Editing a minibinder against a YceI-like protein

The target was a lipid/polyisoprenoid-binding YceI-like domain-containing protein from Cyclobacteriaceae.

Target sequence: MSRFRYLLVSCFLLFSSIGYSQEFLTESGYVNFLSKASLNEFNGESKQLNGLVDLDKNLLDFYIDLNTLKTGIGLRDRHMRENYLETHKYQFAEFTGKIAEGPELKPGESRKVTAKGKFKIHGVEREIEVPGTIKRINDSNLELEANFKVILSDYKIDIPKVMFYELSEEQSVTIKATLKKK

Starting binder: SYEDMSVDELKYHTSYAIIERYPDKIDLDGNMSPEARALFDRLYDIAMNGDDPQKELAEFVKSLQ

Modelled complex:
């Protein structure tokens, strides 16, 4: 009796999103943050941004190992990892979000988009809106650029207030990636 | 060696050296003793107005060690 019921249930597969997947991946995306303090200005950067864009579901999923960020000053990089971001506890920054439905993006076409989703850094998750541009290079490649701001106190990232002459409370983040179809 | 550092590197190192020298006199809100404030004022005066900021900051940070 039970063996035949399992056979009928196993035949009930209507859809797979994998058949004509519009999933595009990167493991080498570019992240830059700009810190413009009153008496100092610097960038931190990494080329190890991981991401997925699903054009059928309009989904974006990105993460970065914060230990890969470099600012050009070794002591500052260590303080960023150990004292400010606490990367031994909170190794990754993550974004999961969606873009609005729209017409199919044709090869060579660019579109301004706003991603709405959850950004998590330093163990704190917030809803944000990230403006950007997405370009369909060809059938197999996407190009993405985005900009948003991170305010350190919003994520409970503490630095000594006296360091605000050298370090900004606000970070201007730039994302650039080329993603390839799965 | 401090003598091999850029002005930007020396600014960061000197800022942190002042914080380490006065751990009980500088809080997370930036309240500091007159002595610690004077050292920060000197740091930024050298960085902005010094005749040779790199050399002067290298000498200054060494004096804090």
């Amino acid at each position: 009796m039970s063996r035949f019921r399992y056979l009928l249930v196993s035949c009930f597969l209507l859809f797979s999103s994998i058949g004509y997947s519009q999933e595009f991946l990167t493991e080498s995306g570019y992240v830059n943050f700009l810190s413009k303090a009153s008496l100092n200005e610097f960038n931190g950067e990494s080329k190890q941004l991981n991401g997925l864009v699903d054009l059928d579901k309009n989904l974006l999923d990105f993460y970065i190992d914060l230990n890969t960020l470099k600012t050009g000053i070794g002591l500052r990089d260590r303080h960023m990892r150990e004292n400010y971001l606490e990367t031994h506890k909170y190794q990754f920054a993550e974004f999961t979000g969606k873009i609005a439905e729209g017409p199919e993006l044709k090869p060579g076409e660019s579109r301004k988009v706003t991603a709405k989703g959850k950004f998590k850094i330093h163990g704190v998750e917030r809803e944000i809106e990230v403006p950007g541009t997405i370009k369909r290079i060809n059938d197999s490649n996407l190009e993405l650029e985005a900009n948003f701001k991170v305010i350190l106190s919003d994520y409970k990232i503490d630095i000594p207030k006296v360091m605000f002459y050298e370090l900004s409370e606000e970070q201007s983040v730039t994302i650039k990636a080329t993603l390839k179809k799965k | 060696s401090y003598e091999d550092m850029s002005v930007d590197e020396l600014k960061y190192h000197t800022s942190y050296a002042i914080i380490e020298r006065y751990p009980d006199k500088i809080d997370l809100d930036g309240n500091m003793s007159p002595e610690a404030r004077a050292l920060f004022d000197r740091l930024y005066d050298i960085a902005m107005n010094g005749d040779d900021p790199q050399k002067e900051l290298a000498e200054f940070v060494k004096s804090l060690q």

All structures here were generated by a model, and the effects on binding were predicted from them rather than measured.

1. The first mutant changed Y to F at position 16, in the binder's first helix, where the tyrosine rested against target H79. Computed binding stayed about level, so the starting sequence remained the working design. F16 still met H79, suggesting that the hydroxyl added little, although a backbone hydrogen bond between binder L28 and target K161 disappeared.

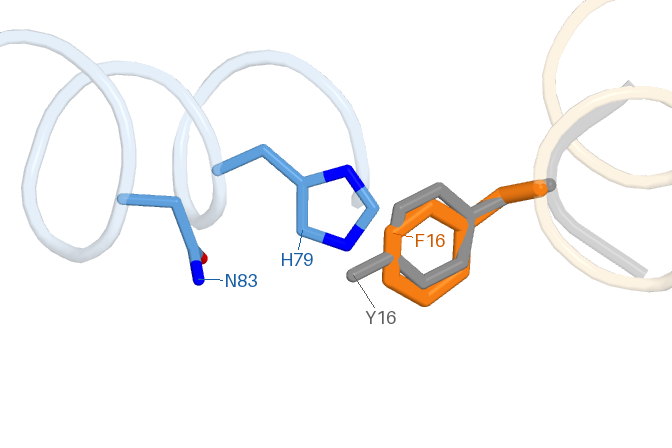
Y to F at position 16, with the old side chain in gray, the new one in orange and target H79 and N83 in blue. Each close-up shows one of several predicted models, with close polar atoms joined by dashes; the text goes by what most predictions agree on, which may be fewer bonds.

2. The edit Y to T at position 12 replaced a first-helix ring that touched target L75, R76, H79, M163 and L167 and hydrogen-bonded to H79 and Y84. Predicted affinity fell, and the edit was dropped. The model could not place this mutant reliably. Threonine was probably too short to span the surface that tyrosine had covered.

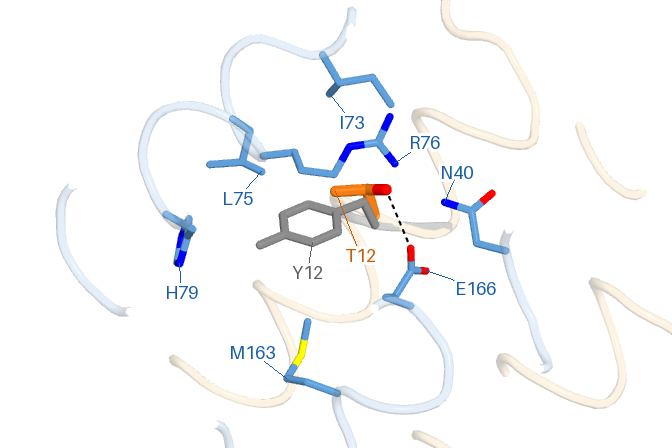
Y to T at position 12, among target residues including L75, R76, H79 and M163.

3. This mutant combined E to D at position 9, Y to F at position 12 and Y to W at position 44. Binder E9 had touched target I73, and Y12 had bonded to target H79 and Y84. Y44, in the second helix, had met target L39 and Y165 and hydrogen-bonded to E166. By the model, the mutant was less likely to bind, and it was set aside. Its placement was uncertain, and no single edit could be blamed.

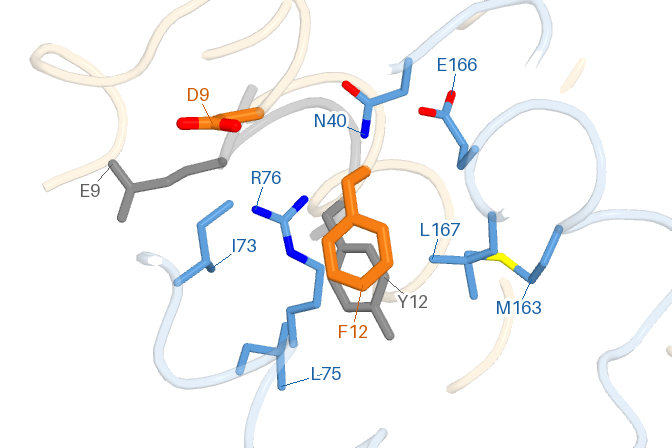
Y to F at position 12 and E to D at position 9, with target I73, L75, R76 and M163.

4. Changing E to R at position 9 reversed the charge of the first-helix residue lying against target I73. The edit was predicted to destabilize the complex, so E9 stayed. No dependable structure emerged, though a positive charge may be unwelcome on a stretch of target that includes R76.

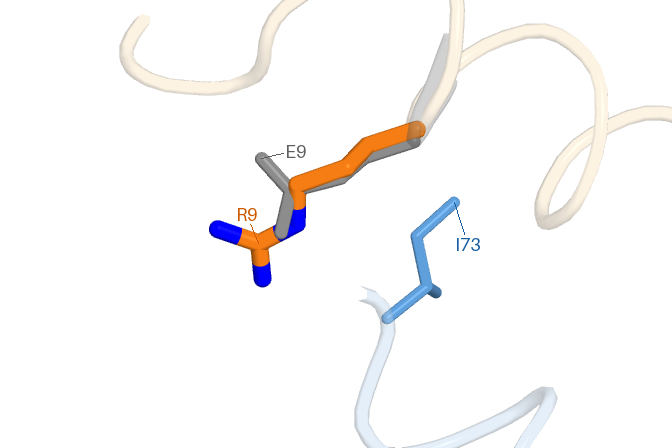
E to R at position 9, beside target I73.

5. Three binder tyrosines changed together: Y to A at position 12, Y to F at position 16 and Y to F at position 44. The first two had touched target H79, and the third had bonded to target E166. Computed binding went down, and none was kept. The model settled on no clear arrangement. Losing the Y12 ring was a plausible cause, but the effects could not be separated.

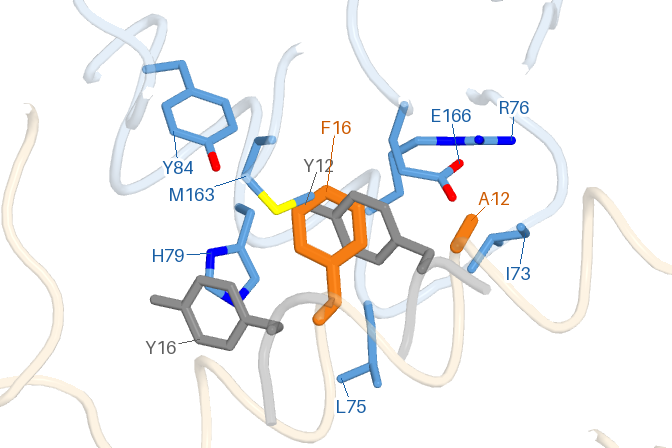
Y to A at position 12 and Y to F at position 16, with target L75, R76, H79, Y84 and M163.

6. In the binder's loop, L to G at position 28 replaced a residue that leaned on target P160 and shared a backbone hydrogen bond with K161. Predicted affinity rose, and this became the working design. G28 only grazed K161, so direct contacts did not explain the gain. Glycine allows backbone angles that leucine disfavors, which may have relaxed the loop.

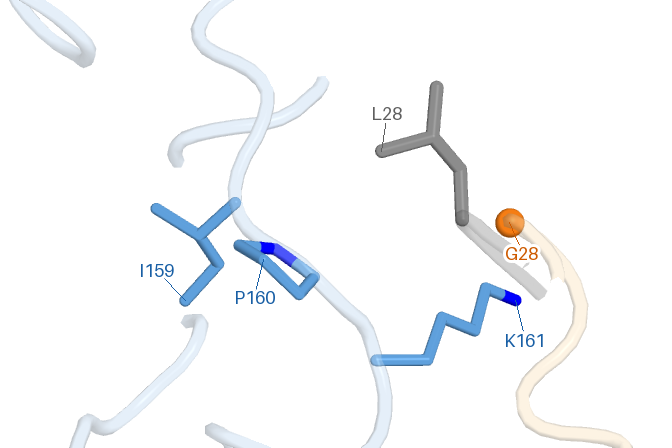
L to G at position 28, near target I159, P160 and K161.

7. With G28 in place, E to M at position 9 put a nonpolar side chain where the acid had touched target I73. This was predicted to diminish binding and was discarded. M9 still lay against I73, leaving no obvious explanation in the contacts. Glutamate may have contributed through its charge or its ease in water.

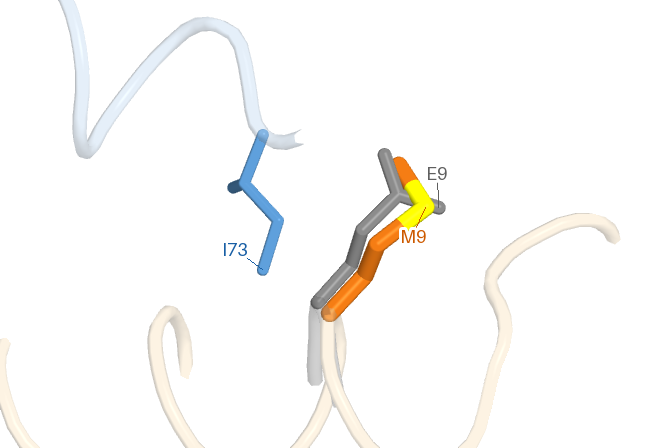
E to M at position 9, next to target I73.

8. The edit Y to V at position 44 removed the ring that met target L39, Y165 and E166, along with its hydrogen bond to E166. Predicted affinity was essentially unchanged, and the working design kept Y44. V44 reached only L39, and binder K11 lost its bond to target N40. However, target Y165 gained a hydrogen bond from binder S15 and a contact with binder F40, which may have offset the losses.

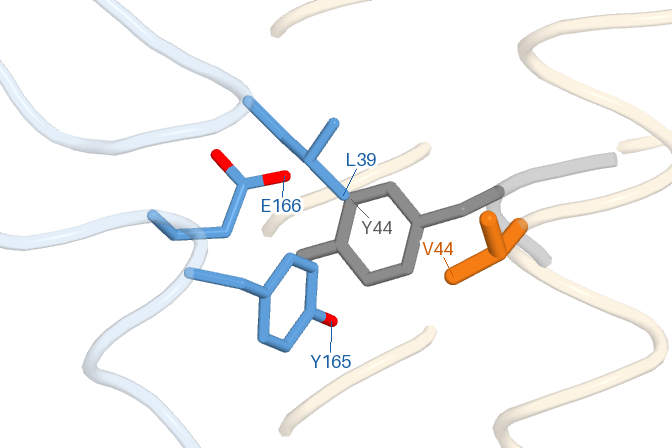
Y to V at position 44, with target L39, Y165 and E166.

9. The next mutant carried Y to I at position 16, D to E at position 29 and F to Q at position 40. In the working design, Y16 touched target H79 and M163 and bonded to Y84, loop residue D29 brushed target K161, and second-helix F40 sat against target V162. Computed binding went up, and all three edits were carried forward. I16 retained the H79 and M163 contacts, E29 remained peripheral, and Q40 hydrogen-bonded to the backbone of target V162 while touching Y165. Binder Y12 lost its bond to target Y84 and its contact with L167. An amide suits an exposed backbone group, so Q40 may have helped, but no mutant isolated it.

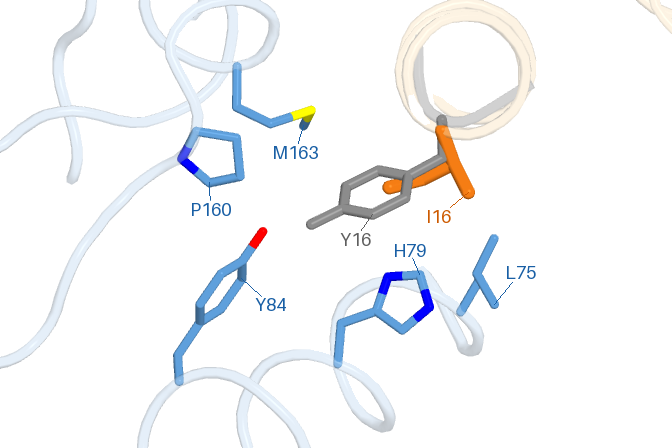
Y to I at position 16, with target L75, H79, Y84, P160 and M163.

10. Changing I to A at position 16 trimmed the side chain touching target H79 and M163. The edit was predicted to stabilize the complex and joined the working design. A16 made only glancing contact with target L75, H79 and M163, while binder Y12 regained its hydrogen bond to target Y84. Alanine favors helices, and it may also have given Y12 room to settle.

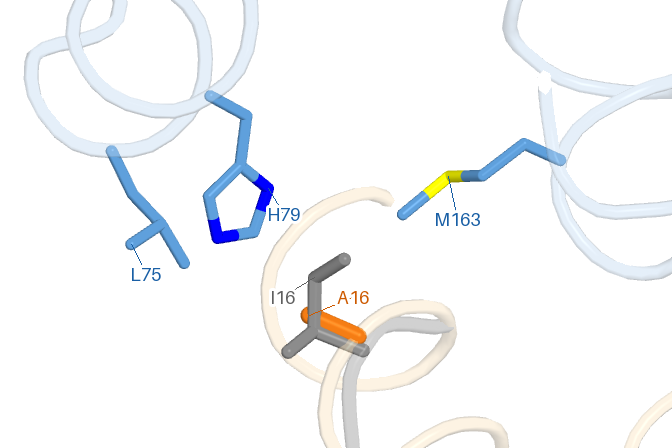
I to A at position 16, near target L75, H79 and M163.

11. With Y to M at position 44, a flexible chain replaced the ring that contacted target L39 and Y165 and bonded to E166. Predicted affinity fell sharply, so Y44 stayed. M44 still touched L39 and Y165 but no longer held E166, and binder K11 lost its salt bridge to that same glutamate. This double loss may explain the contrast with valine, which had spared the salt bridge, albeit in an earlier working design.

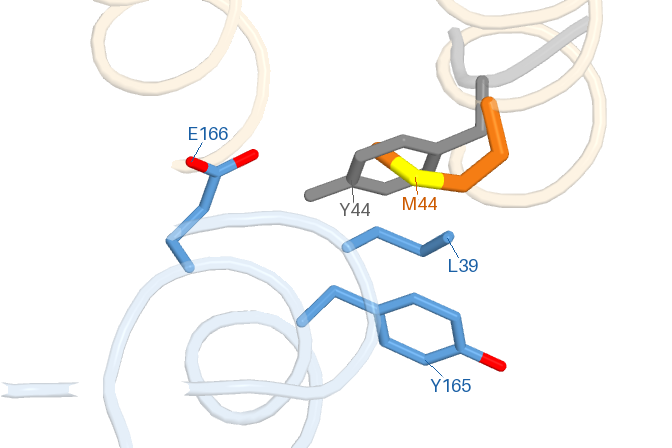
Y to M at position 44, alongside target L39, Y165 and E166.

12. The edit D to R at position 8 altered a first-helix residue that only skimmed target N40 and I73. The mutant was far less likely to bind, by the model, and was not kept. There was no trustworthy placement from which to read contacts. Arginine's bulk or its reversed charge could have been responsible.

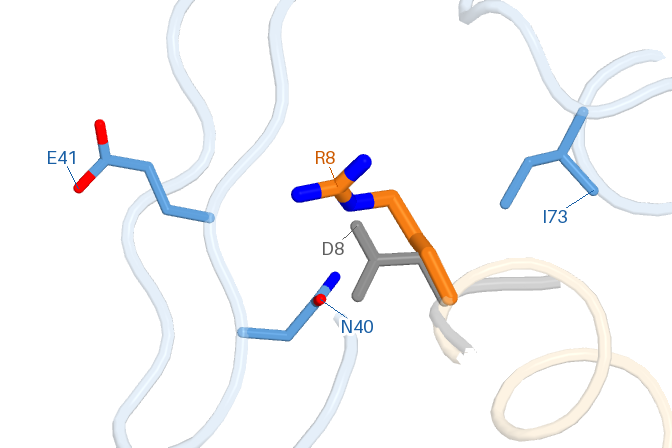
D to R at position 8, overlaid on the earlier design's pose, with target N40, E41 and I73.

13. Another mutant changed E to K at position 9, where the glutamate still rested on target I73. Computed binding went down, and E9 was retained. K9 kept the contact and binder Y12 also reached I73, so lost packing was not the evident cause. Together with arginine and methionine, lysine suggested that the negative charge mattered here.

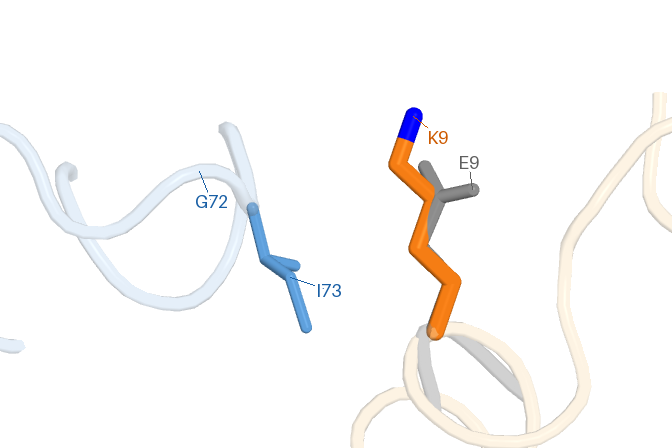
E to K at position 9, beside target G72 and I73.

14. Made alone, Y to F at position 12 removed just the hydroxyl from the residue that hydrogen-bonded to target H79 and Y84. It was predicted to diminish binding greatly and was rejected. F12 still touched target L75, R76, H79 and M163 and added L167, but both hydrogen bonds were gone. Ring packing apparently could not make up for those polar links.

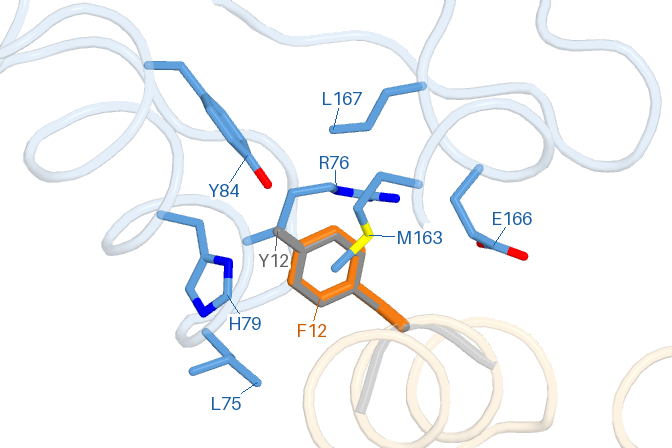
Y to F at position 12, with target L75, R76, H79, Y84, M163 and L167.

15. This mutant joined K to H at position 11, I to A at position 19 and Y to N at position 44. In the first helix, K11 had bonded to target N40 and the L39 backbone and formed a salt bridge with E166, while I19 had covered target P160, V162 and M163. Y44 had met target L39, Y165 and E166. Predicted affinity fell, leaving the working design as it was. H11 engaged only E166, through packing and a hydrogen bond, A19 lost V162, and N44 touched only L39. Binder Q40 also lost its bond to the target backbone. New contacts from binder Y12 and S15 to target E166, including a hydrogen bond from S15, may have cushioned these losses, but each edit's share was unknown.

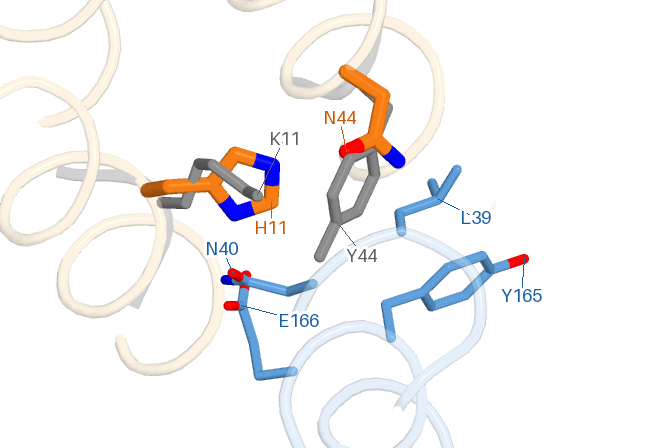
K to H at position 11 and Y to N at position 44, with target L39, N40, Y165 and E166.

16. The edit Y to R at position 12 replaced the ring lying among target L75, R76, H79 and M163 and bonded to H79 and Y84. It was predicted to destabilize the complex severely, and Y12 stayed. The model found no convincing bound arrangement. Arginine probably failed to reproduce the ring's fit while bringing a positive charge near target R76.

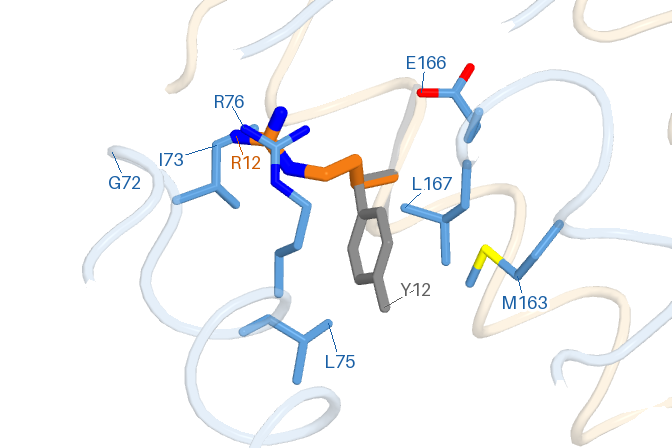
Y to R at position 12, overlaid on the earlier design's pose, with target I73, L75, R76 and M163.

The best design overall was mutant 10, with predicted affinity far above the start and a confidently modelled interface. It carried Y to A at position 16, L to G at position 28, D to E at position 29 and F to Q at position 40.

Final binder: SYEDMSVDELKYHTSAAIIERYPDKIDGEGNMSPEARALQDRLYDIAMNGDDPQKELAEFVKSLQ

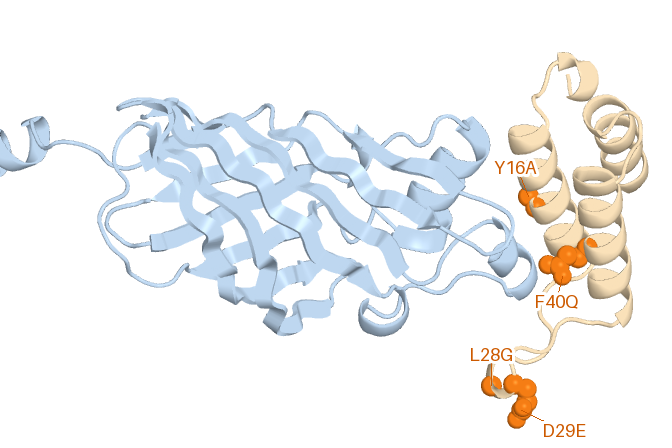
The whole final complex, with the target in pale blue, the binder in pale orange and side chains that differ from the start as orange spheres.

Against this target, the predictions favored a binder anchored by tyrosine at position 12, with its ring against target L75, R76 and M163 and hydrogen bonds to H79 and Y84. They also favored a hold on target E166, supplied by binder K11 and Y44, although valine at 44 was tolerated when the salt bridge survived. Nonpolar binder residues I18, I19 and M32 covered the target stretch from P160 to M163, and Q40 bonded to its backbone, though none of these was tested alone. Small residues were preferred at two binder positions, alanine at 16 and glycine at 28. The predictions argued against replacing Y12, putting methionine at 44, or trading the acids at 8 and 9 for positive residues or, at 9, for methionine.